# Tuning a minibinder against an RNA 2',3'-cyclic phosphodiesterase

The starting design is an 83-residue helical minibinder that lays its second helix across the strands of its target, an RNA 2',3'-cyclic phosphodiesterase from Methylophaga.

Target sequence: MKRLFFALWPDNNSRQQIAQINQQIFFPDIRKLIPDNLHITLVFLGNVDDAIATAVQQRAGDIIAPPISLEFNELDYWVKPKIVCLTCQRQPKAVYQLVNALTAMLAEYPVRVEQRPYRAHITLARKAKQRPELNFSPVVINADSFALVESISTEKGVRYQVRERWLLKG

Starting binder sequence: QNYTPAEELLREEPALEFIAEQFGFSWNEANEFYDESGESPDEVALEVIENTLEEEGLDTEENIAAALDQYYKDLYAYLKRKQ

In silico complex, binder last:
């Protein structure tokens, strides 16, 4: 069994920019995501057996979708989970094309498929007692690839490990 | 009621499905909350229950315990329907 998801995986420059935004957030007991874990989930698979993991990894290489440019220009606060995240006021057609292609491929396997409209976000922190007030320049993620990522539980928390990346062409 | 360790692992996903439906999260969001919390689905549910009651100013020990008790009743009913 492997715990997997597809994601856009930010480069080091973007991670540093996001980390600087995170430095402005000061609440008691807040849990900021470590920079190495910052990502943009496309489709979460959950736990899959190794045969399905291998098959979806091979099938992902057949997906043809254009490069994606996401402008994270909004701070969002999700009250129930007490999560602070960055979101996009607008999402380009290209990100929906990729999510839809991934979802259509995954529908061929016994994997739960989300039916709600896709919303891109970068989680910054959890256990945030209230919405922070931040000033920040938009974070532009220019994605030329997408990744299959394994979620690995460790004694120090979750660690995300990229298994493979594929170019976005078009 | 009495699950082996392997059965407990498999039950985590059905419980997470229930949490997503019960609290109105996408499957992506539910899985991220689970991963990033480092907690069991039950602990994620407890956190969401506490936060929801706190938002309404109703986060007393009695109200949290009652909401959690109702969550477990509804979860077990959900899990039985899946099998």
């Amino acid at each position: 069994m492997k715990r997997l998801f597809f994601a856009l995986w930010p480069d080091n420059n973007s991670r540093q920019q996001i980390a600087q935004i995170n430095q402005q957030i000061f609440f008691p007991d807040i849990r900021k995501l470590i920079p190495d874990n910052l990502h943009i989930t496309l489709v979460f698979l959950g736990n899959v057996d190794d045969a399905i993991a291998t098959a979806v990894q091979q099938r992902a290489g057949d997906i043809i979708a254009p490069p994606i440019s996401l402008e994270f220009n909004e701070l969002d606060y999700w009250v129930k989970p007490k999560i602070v995240c960055l979101t996009c006021q607008r999402q380009p057609k290209a990100v929906y094309q990729l999510v839809n292609a991934l979802t259509a491929m995954l529908a061929e396997y016994p994997v739960r498929v989300e039916q709600r409209p896709y919303r891109a976000h970068i989680t910054l922190a959890r256990k945030a007692k209230q919405r922070p007030e931040l000033n920040f320049s938009p974070v532009v993620i220019n994605a030329d690839s997408f990744a299959l990522v394994e979620s690995i539980s460790t004694e120090k928390g979750v660690r995300y490990q990229v298994r493979e990346r594929w170019l976005l062409k078009g | 009621q009495n699950y082996t360790p392997a059965e407990e692992l498999l039950r985590e996903e059905p419980a997470l499905e229930f949490i997503a439906e019960q609290f109105g999260f996408s499957w992506n969001e539910a899985n991220e909350f689970y991963d990033e919390s480092g907690e069991s689905p039950d602990e994620v549910a407890l956190e969401v229950i506490e936060n929801t009651l706190e938002e309404e100013g109703l986060d007393t020990e009695e109200n949290i315990a009652a909401a959690l008790d109702q969550y477990y009743k509804d979860l077990y009913a959900y899990l039985k329907r899946k099998q």

From helix 2, binder Asn28 hydrogen-bonds to the target's backbone, Glu32 bonds to target Thr41 and His121, and Asp35 pairs with target Arg3. Helix 1 reaches target Asn47 and Arg112, while helix 3 meets target Lys80, Lys82 and Arg126.

All structures and effects here come from computer prediction, with nothing measured. Each mutant is made from the best design so far and compared with it, and substitutions always refer to the binder.

## E29W/D35L

The calculation strongly disfavors E29W/D35L. Binder Glu29 rests against target Trp78, while Asp35 forms a salt bridge with target Arg3 and a hydrogen bond with target Ser151. Leucine can make neither bond, but the mutant has no reliable pose to show which substitution does the damage. The starting design stays.

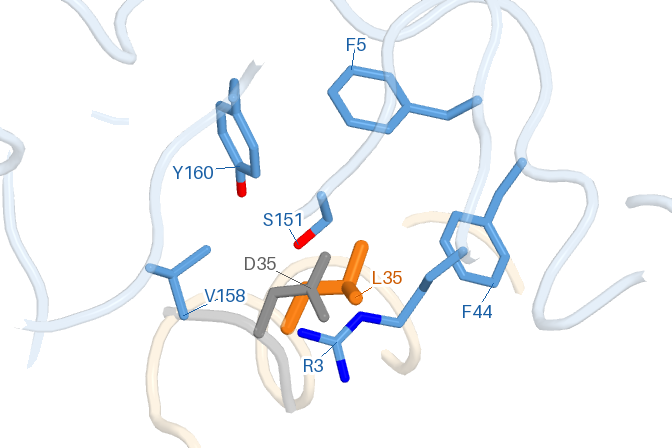
D35L near target Arg3, Phe44, Ser151 and Tyr160, with the old side chain in gray, the new one in orange and target residues in blue. Each close-up shows one of several predicted models, with close polar atoms joined by dashes; the text follows the consensus of the predictions, so the two can differ.

## N2E/V44I

N2E/V44I is expected to enhance affinity and becomes the best design so far. Neither position, in the opening loop or in helix 3, keeps steady contact with the target before or after. Binder Phe23 and Val48 pick up contacts with target Lys80, while some packing on target Glu114 and Phe44 disappears. The benefit may be indirect, with isoleucine's extra bulk adjusting how the helices sit.

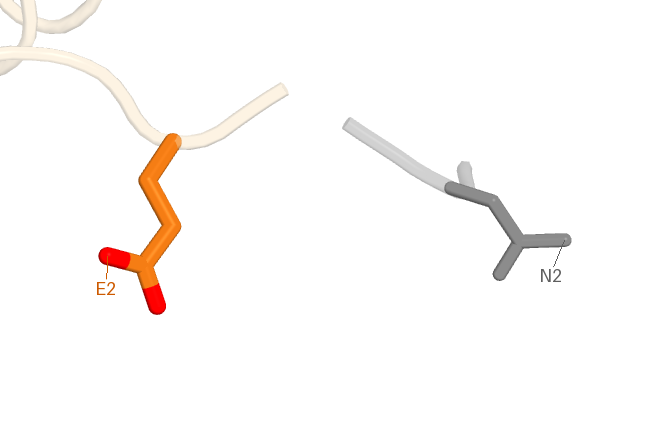
N2E, with the old binder laid onto the new pose and no target residue close enough to draw.

## E13S/S37I

A large drop in affinity is predicted for E13S/S37I. Binder Glu13 in helix 1 hydrogen-bonds to target Asn47, including its backbone, and the shorter serine loses touch. In helix 2, Ile37 leans on target Arg126, which Ser37 only grazed. The lost bonds could matter, or isoleucine may suit this charged spot poorly.

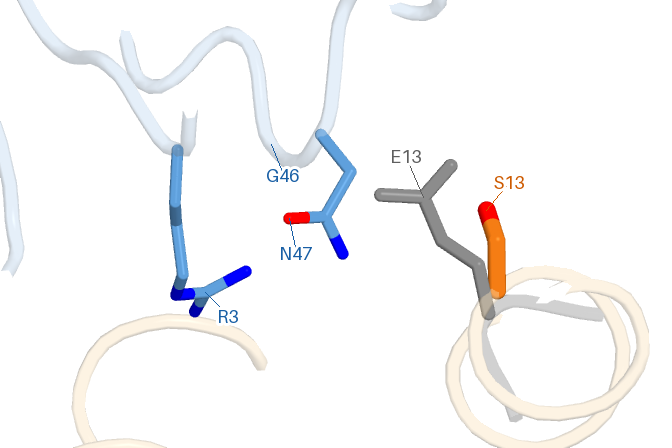
E13S beside target Arg3, Gly46 and Asn47.

## L9I/Y34F

L9I/Y34F leaves predicted affinity about the same and is not kept. Binder Leu9 only brushes target Asn47, and isoleucine has no lasting contact. In helix 2, Phe34 lies against target Arg3 just as tyrosine does, suggesting that the hydroxyl adds little.

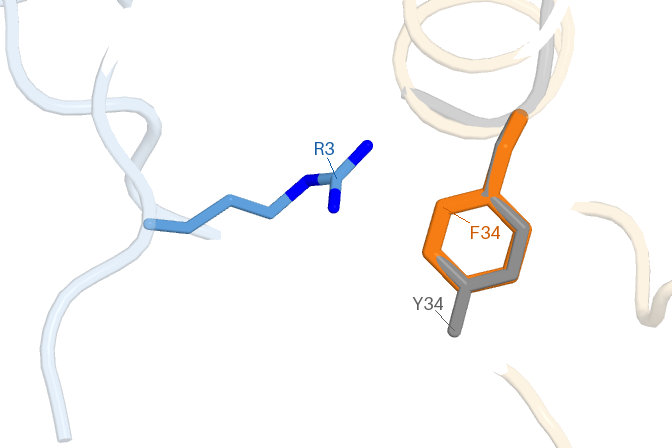
Y34F next to target Arg3.

## W27M/D35F

W27M/D35F is heavily disfavored by the calculation. At the start of helix 2, methionine keeps the backbone bond to target Glu114 but loses tryptophan's packing on target Arg112. Phe35 gives up the salt bridge and settles among target Arg3, Phe5, Phe44 and their neighbors. The pose shifts, and binder Glu13 lets go of target Asn47. Broader hydrophobic contact apparently fails to make up for these losses.

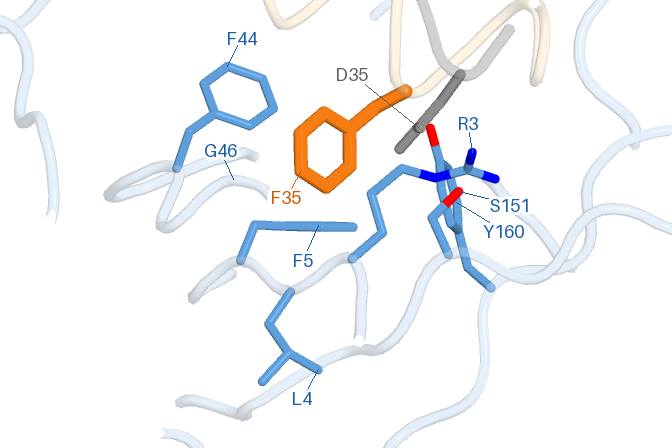
D35F among target Arg3, Phe5, Phe44, Ser151 and Tyr160.

## P14A/E17L

The calculation favors P14A/E17L, which joins N2E/V44I in the best design so far. Position 14 has no steady target contact either way, and Leu17 has less contact with target Arg112 than glutamate had.

The contacts of helix 1 rearrange instead. Binder Glu13 leaves target Asn47 and replaces Glu21 as the partner of target Arg112, Glu12 takes over at Asn47, and Leu9 meets target Met1. Alanine and leucine both suit helices, so a better-seated helix is a plausible explanation, though neither substitution can be credited alone.

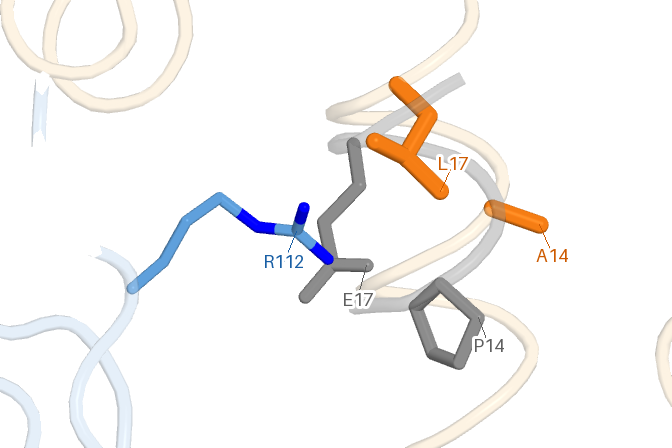
P14A and E17L with target Arg112.

## F23R/E36G

F23R/E36G is expected to reduce affinity sharply. At the end of helix 1, Phe23 covers target Lys80 and Pro81. Arginine bonds to the Lys80 backbone but loses Pro81 and brings positive charge near a lysine. Glycine at position 36 gives up glutamate's contacts with target Leu33, Tyr160 and Arg126, leaving a backbone bond to target Arg31. It may also loosen helix 2.

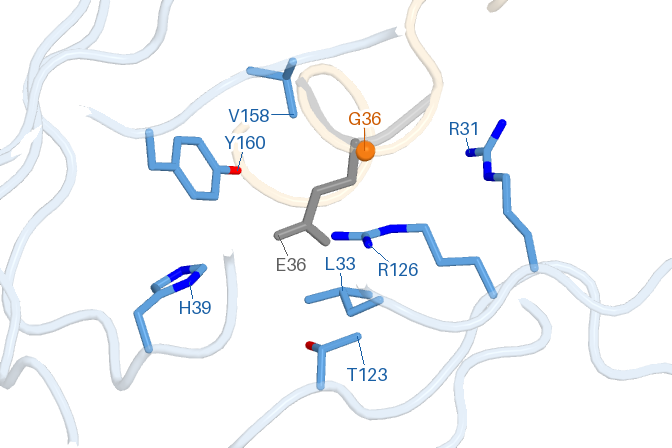
E36G near target Arg31, Leu33, Arg126 and Tyr160.

## D35L/E54Y

D35L/E54Y lowers the expected affinity. Leu35 touches target Arg3 and Phe44, but aspartate's salt bridge and its bond to target Ser151 are gone. In helix 3, Tyr54 likewise swaps a salt bridge with target Lys82 for simple packing. Binder Asn28 also loses its bond to the backbone of target Leu42. Packing seems a poor replacement for charge in at least one of these places.

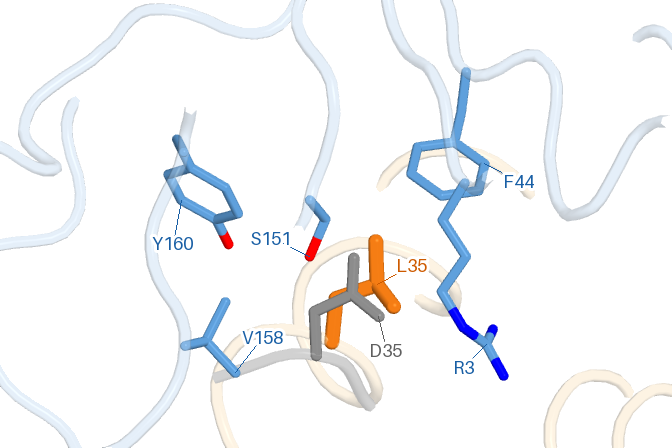
D35L with target Arg3, Phe44, Ser151 and Tyr160.

## S26Q/F33K

With S26Q/F33K, predicted affinity falls steeply. Binder Ser26, in the loop before helix 2, only skims target Glu114 and Arg116, whereas Phe33 sits against target Ile83 and Arg126. Lysine would replace that ring with a positive charge beside an arginine. This is only a suspicion, since the model cannot place the mutant with confidence.

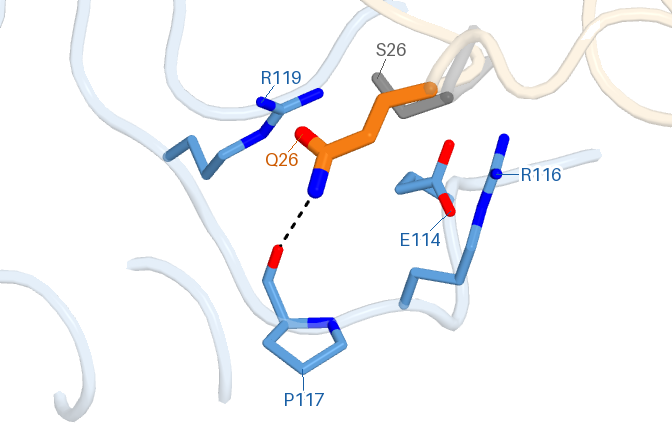
S26Q near target Glu114, Arg116, Pro117 and Arg119.

## E36D/E39S

The calculation is essentially indifferent to E36D/E39S, so the pair is not carried forward. Asp36 still touches target Leu33 but loses the bonds to target Tyr160 and Arg126. Ser39, in a loop, gives up only a glancing contact with target Arg31. Keeping a negative charge at position 36 may matter more than those particular bonds.

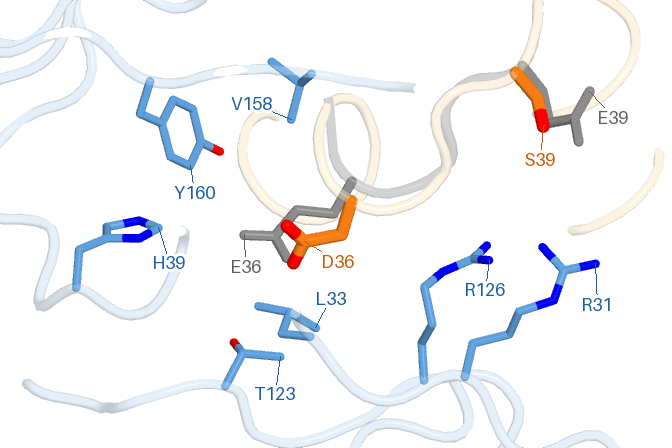
E36D and E39S near target Arg31, Leu33, Arg126 and Tyr160.

## E12I/E54V

E12I/E54V makes little difference to expected affinity and is set aside. Ile12 loses glutamate's salt bridge to target Arg3 and hydrogen bond to target Asn47, and Val54 loses the bridge to target Lys82. These links from the flanking helices appear dispensable, which points toward position 35 as the likelier problem in D35L/E54Y.

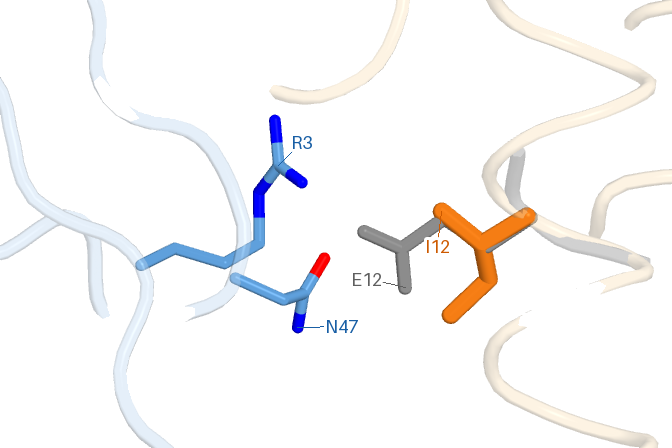
E12I beside target Arg3 and Asn47.

## F33E/D35K

F33E/D35K is strongly disfavored by the calculation. Glutamate removes the ring that lies on target Ile83 and Arg126, and lysine reverses the charge facing target Arg3. Either could disrupt the seating of helix 2, but no dependable pose emerges to check.

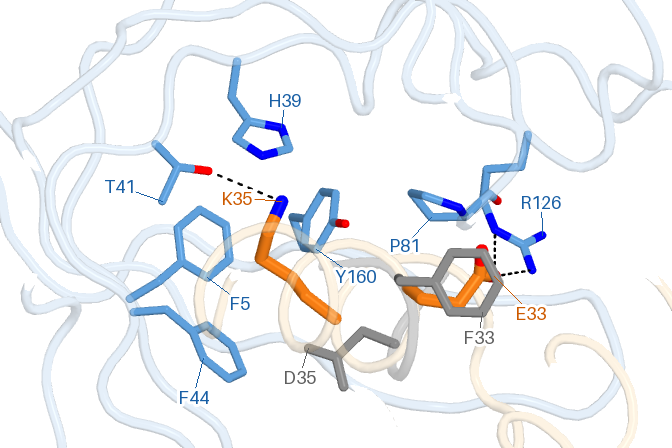
F33E and D35K near target Phe44, Pro81, Arg126 and Tyr160.

## F25N/F33W

Affinity is expected to decline with F25N/F33W. In the loop, binder Phe25 contacts target Trp78 and Pro81 and makes a backbone bond to target Arg116, while asparagine hardly engages the target. Trp33 touches target Pro81 in place of Ile83 and Arg126. The larger ring seems unable to compensate for the lost one, and may itself fit less well.

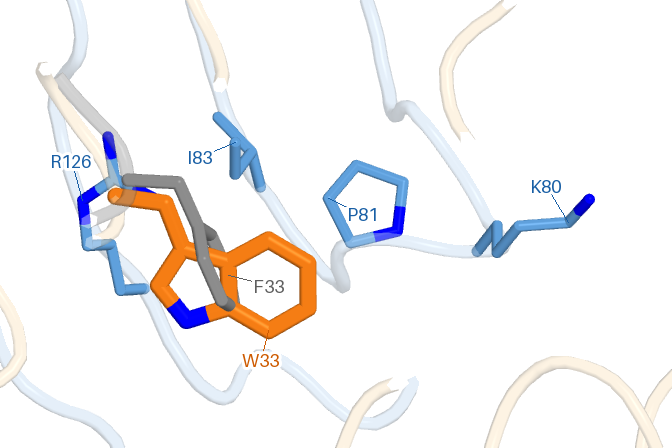
F33W with target Lys80, Pro81, Ile83 and Arg126.

## E29R/E36R

The calculation disfavors E29R/E36R by a wide margin. Arg29 keeps the contact with target Trp78 and adds one with target His121. Arg36, however, loses glutamate's contacts and lands close to the like charges of target Arg126 and Lys127. Binder Glu47 also loses its bridge to Arg126. Repulsion from this basic patch is a likely contributor.

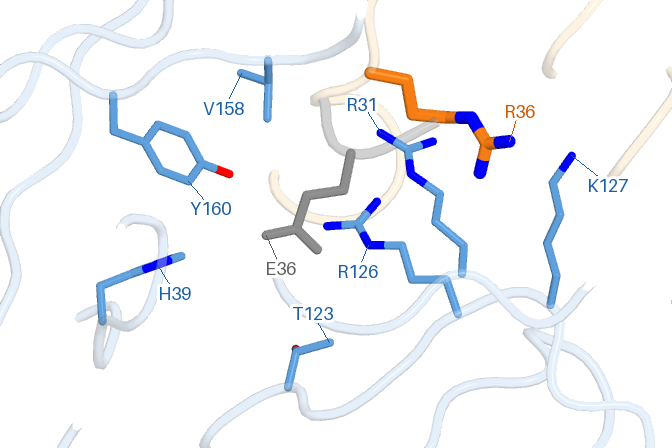
E36R near target Arg31, Arg126, Lys127 and Tyr160.

## S37D/E39W

S37D/E39W is predicted to reduce affinity. Asp37 forms salt bridges with target Arg31 and Arg126, which serine scarcely reached, and Trp39 only brushes target Lys127. Farther away, binder Glu13 returns from target Arg112 to Asn47. The new bridges look attractive, and the contacts do not clearly explain the decline.

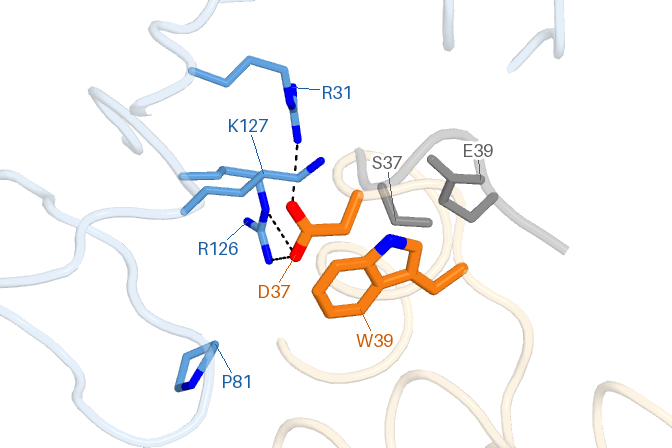
S37D and E39W near target Arg31, Arg126 and Lys127.

## D35N/N51M

D35N/N51M is disfavored by the calculation. Asn35 keeps aspartate's approximate shape and its bond to target Ser151, but has no charge to pair with target Arg3. In helix 3, Met51 rests on target Pro81 and Lys82 and loses asparagine's bond to the backbone of target Lys80. The result fits a need for charge at position 35, although N51M may share the blame.

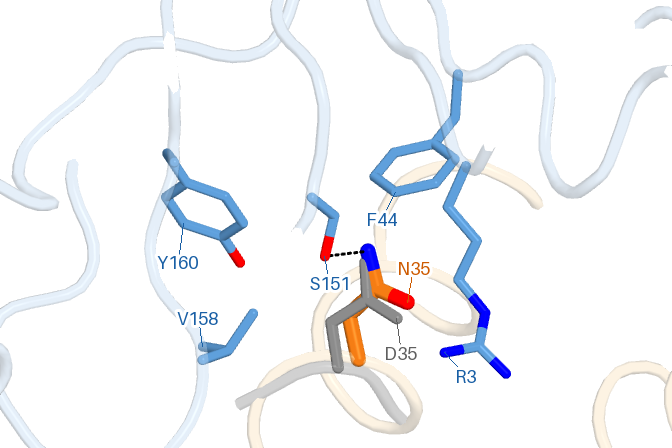
D35N with target Arg3, Phe44, Ser151 and Tyr160.

## E8Q/L9E

Expected affinity hardly moves with E8Q/L9E, and the pair is not adopted. Position 8 has no steady target contact in either form. Glu9 gives up most of leucine's packing on target Met1 and Asn47, suggesting that this end of helix 1 contributes little directly.

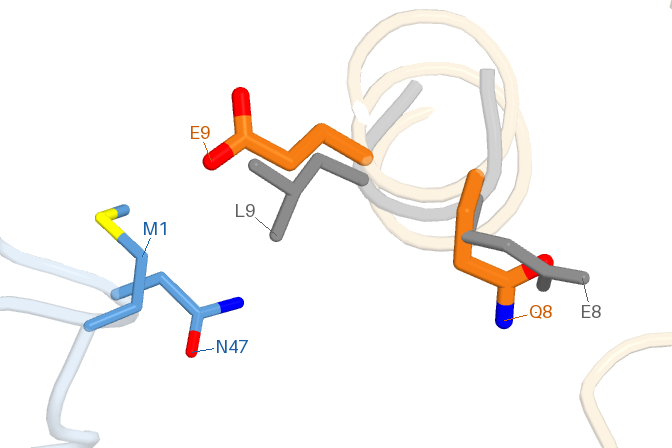
E8Q and L9E near target Met1 and Asn47.

## The final design

The best design overall carries N2E/P14A/E17L/V44I. It has a confidently modelled interface and is expected to bind far more strongly than the starting design, although none of its new side chains makes substantial contact with the target.

Final binder sequence: QEYTPAEELLREEAALLFIAEQFGFSWNEANEFYDESGESPDEIALEVIENTLEEEGLDTEENIAAALDQYYKDLYAYLKRKQ

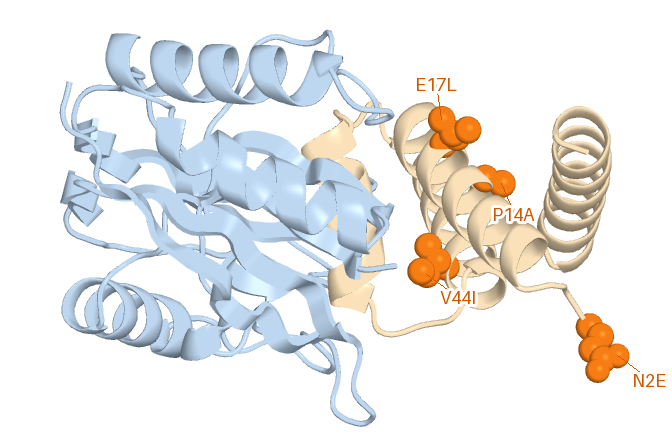
The final complex, with the target in pale blue, the binder in pale orange and side chains that differ from the start as orange spheres.

## What this target wants from a binder

The predictions favor an acidic helix 2 laid across the target's strands. Aspartate at binder position 35, facing target Arg3 and Ser151, has the most support: every mutant replacing it fares worse, though always alongside another substitution. Position 36 accepts glutamate or aspartate near target Arg126. Binder Asn28 and Glu32 supply central hydrogen bonds, but remain untested.

Around these polar contacts, the calculation prefers designs that keep their aromatic rings: binder Phe23 and Phe25 near target Pro81, Trp27 on target Arg112, and Phe33 on target Ile83. Binder positions 8, 9, 12 and 54 look tolerant, and phenylalanine serves at 34. Helix-friendly residues at 14 and 17 are favored together, as are Glu2 and Ile44 away from the interface.

The predictions argue against positive charge at binder positions 33, 35 and 36, glycine at 36, and trading Asp35 for hydrophobic bulk. Extra salt bridges alone do not guarantee higher predicted affinity, even on this basic surface.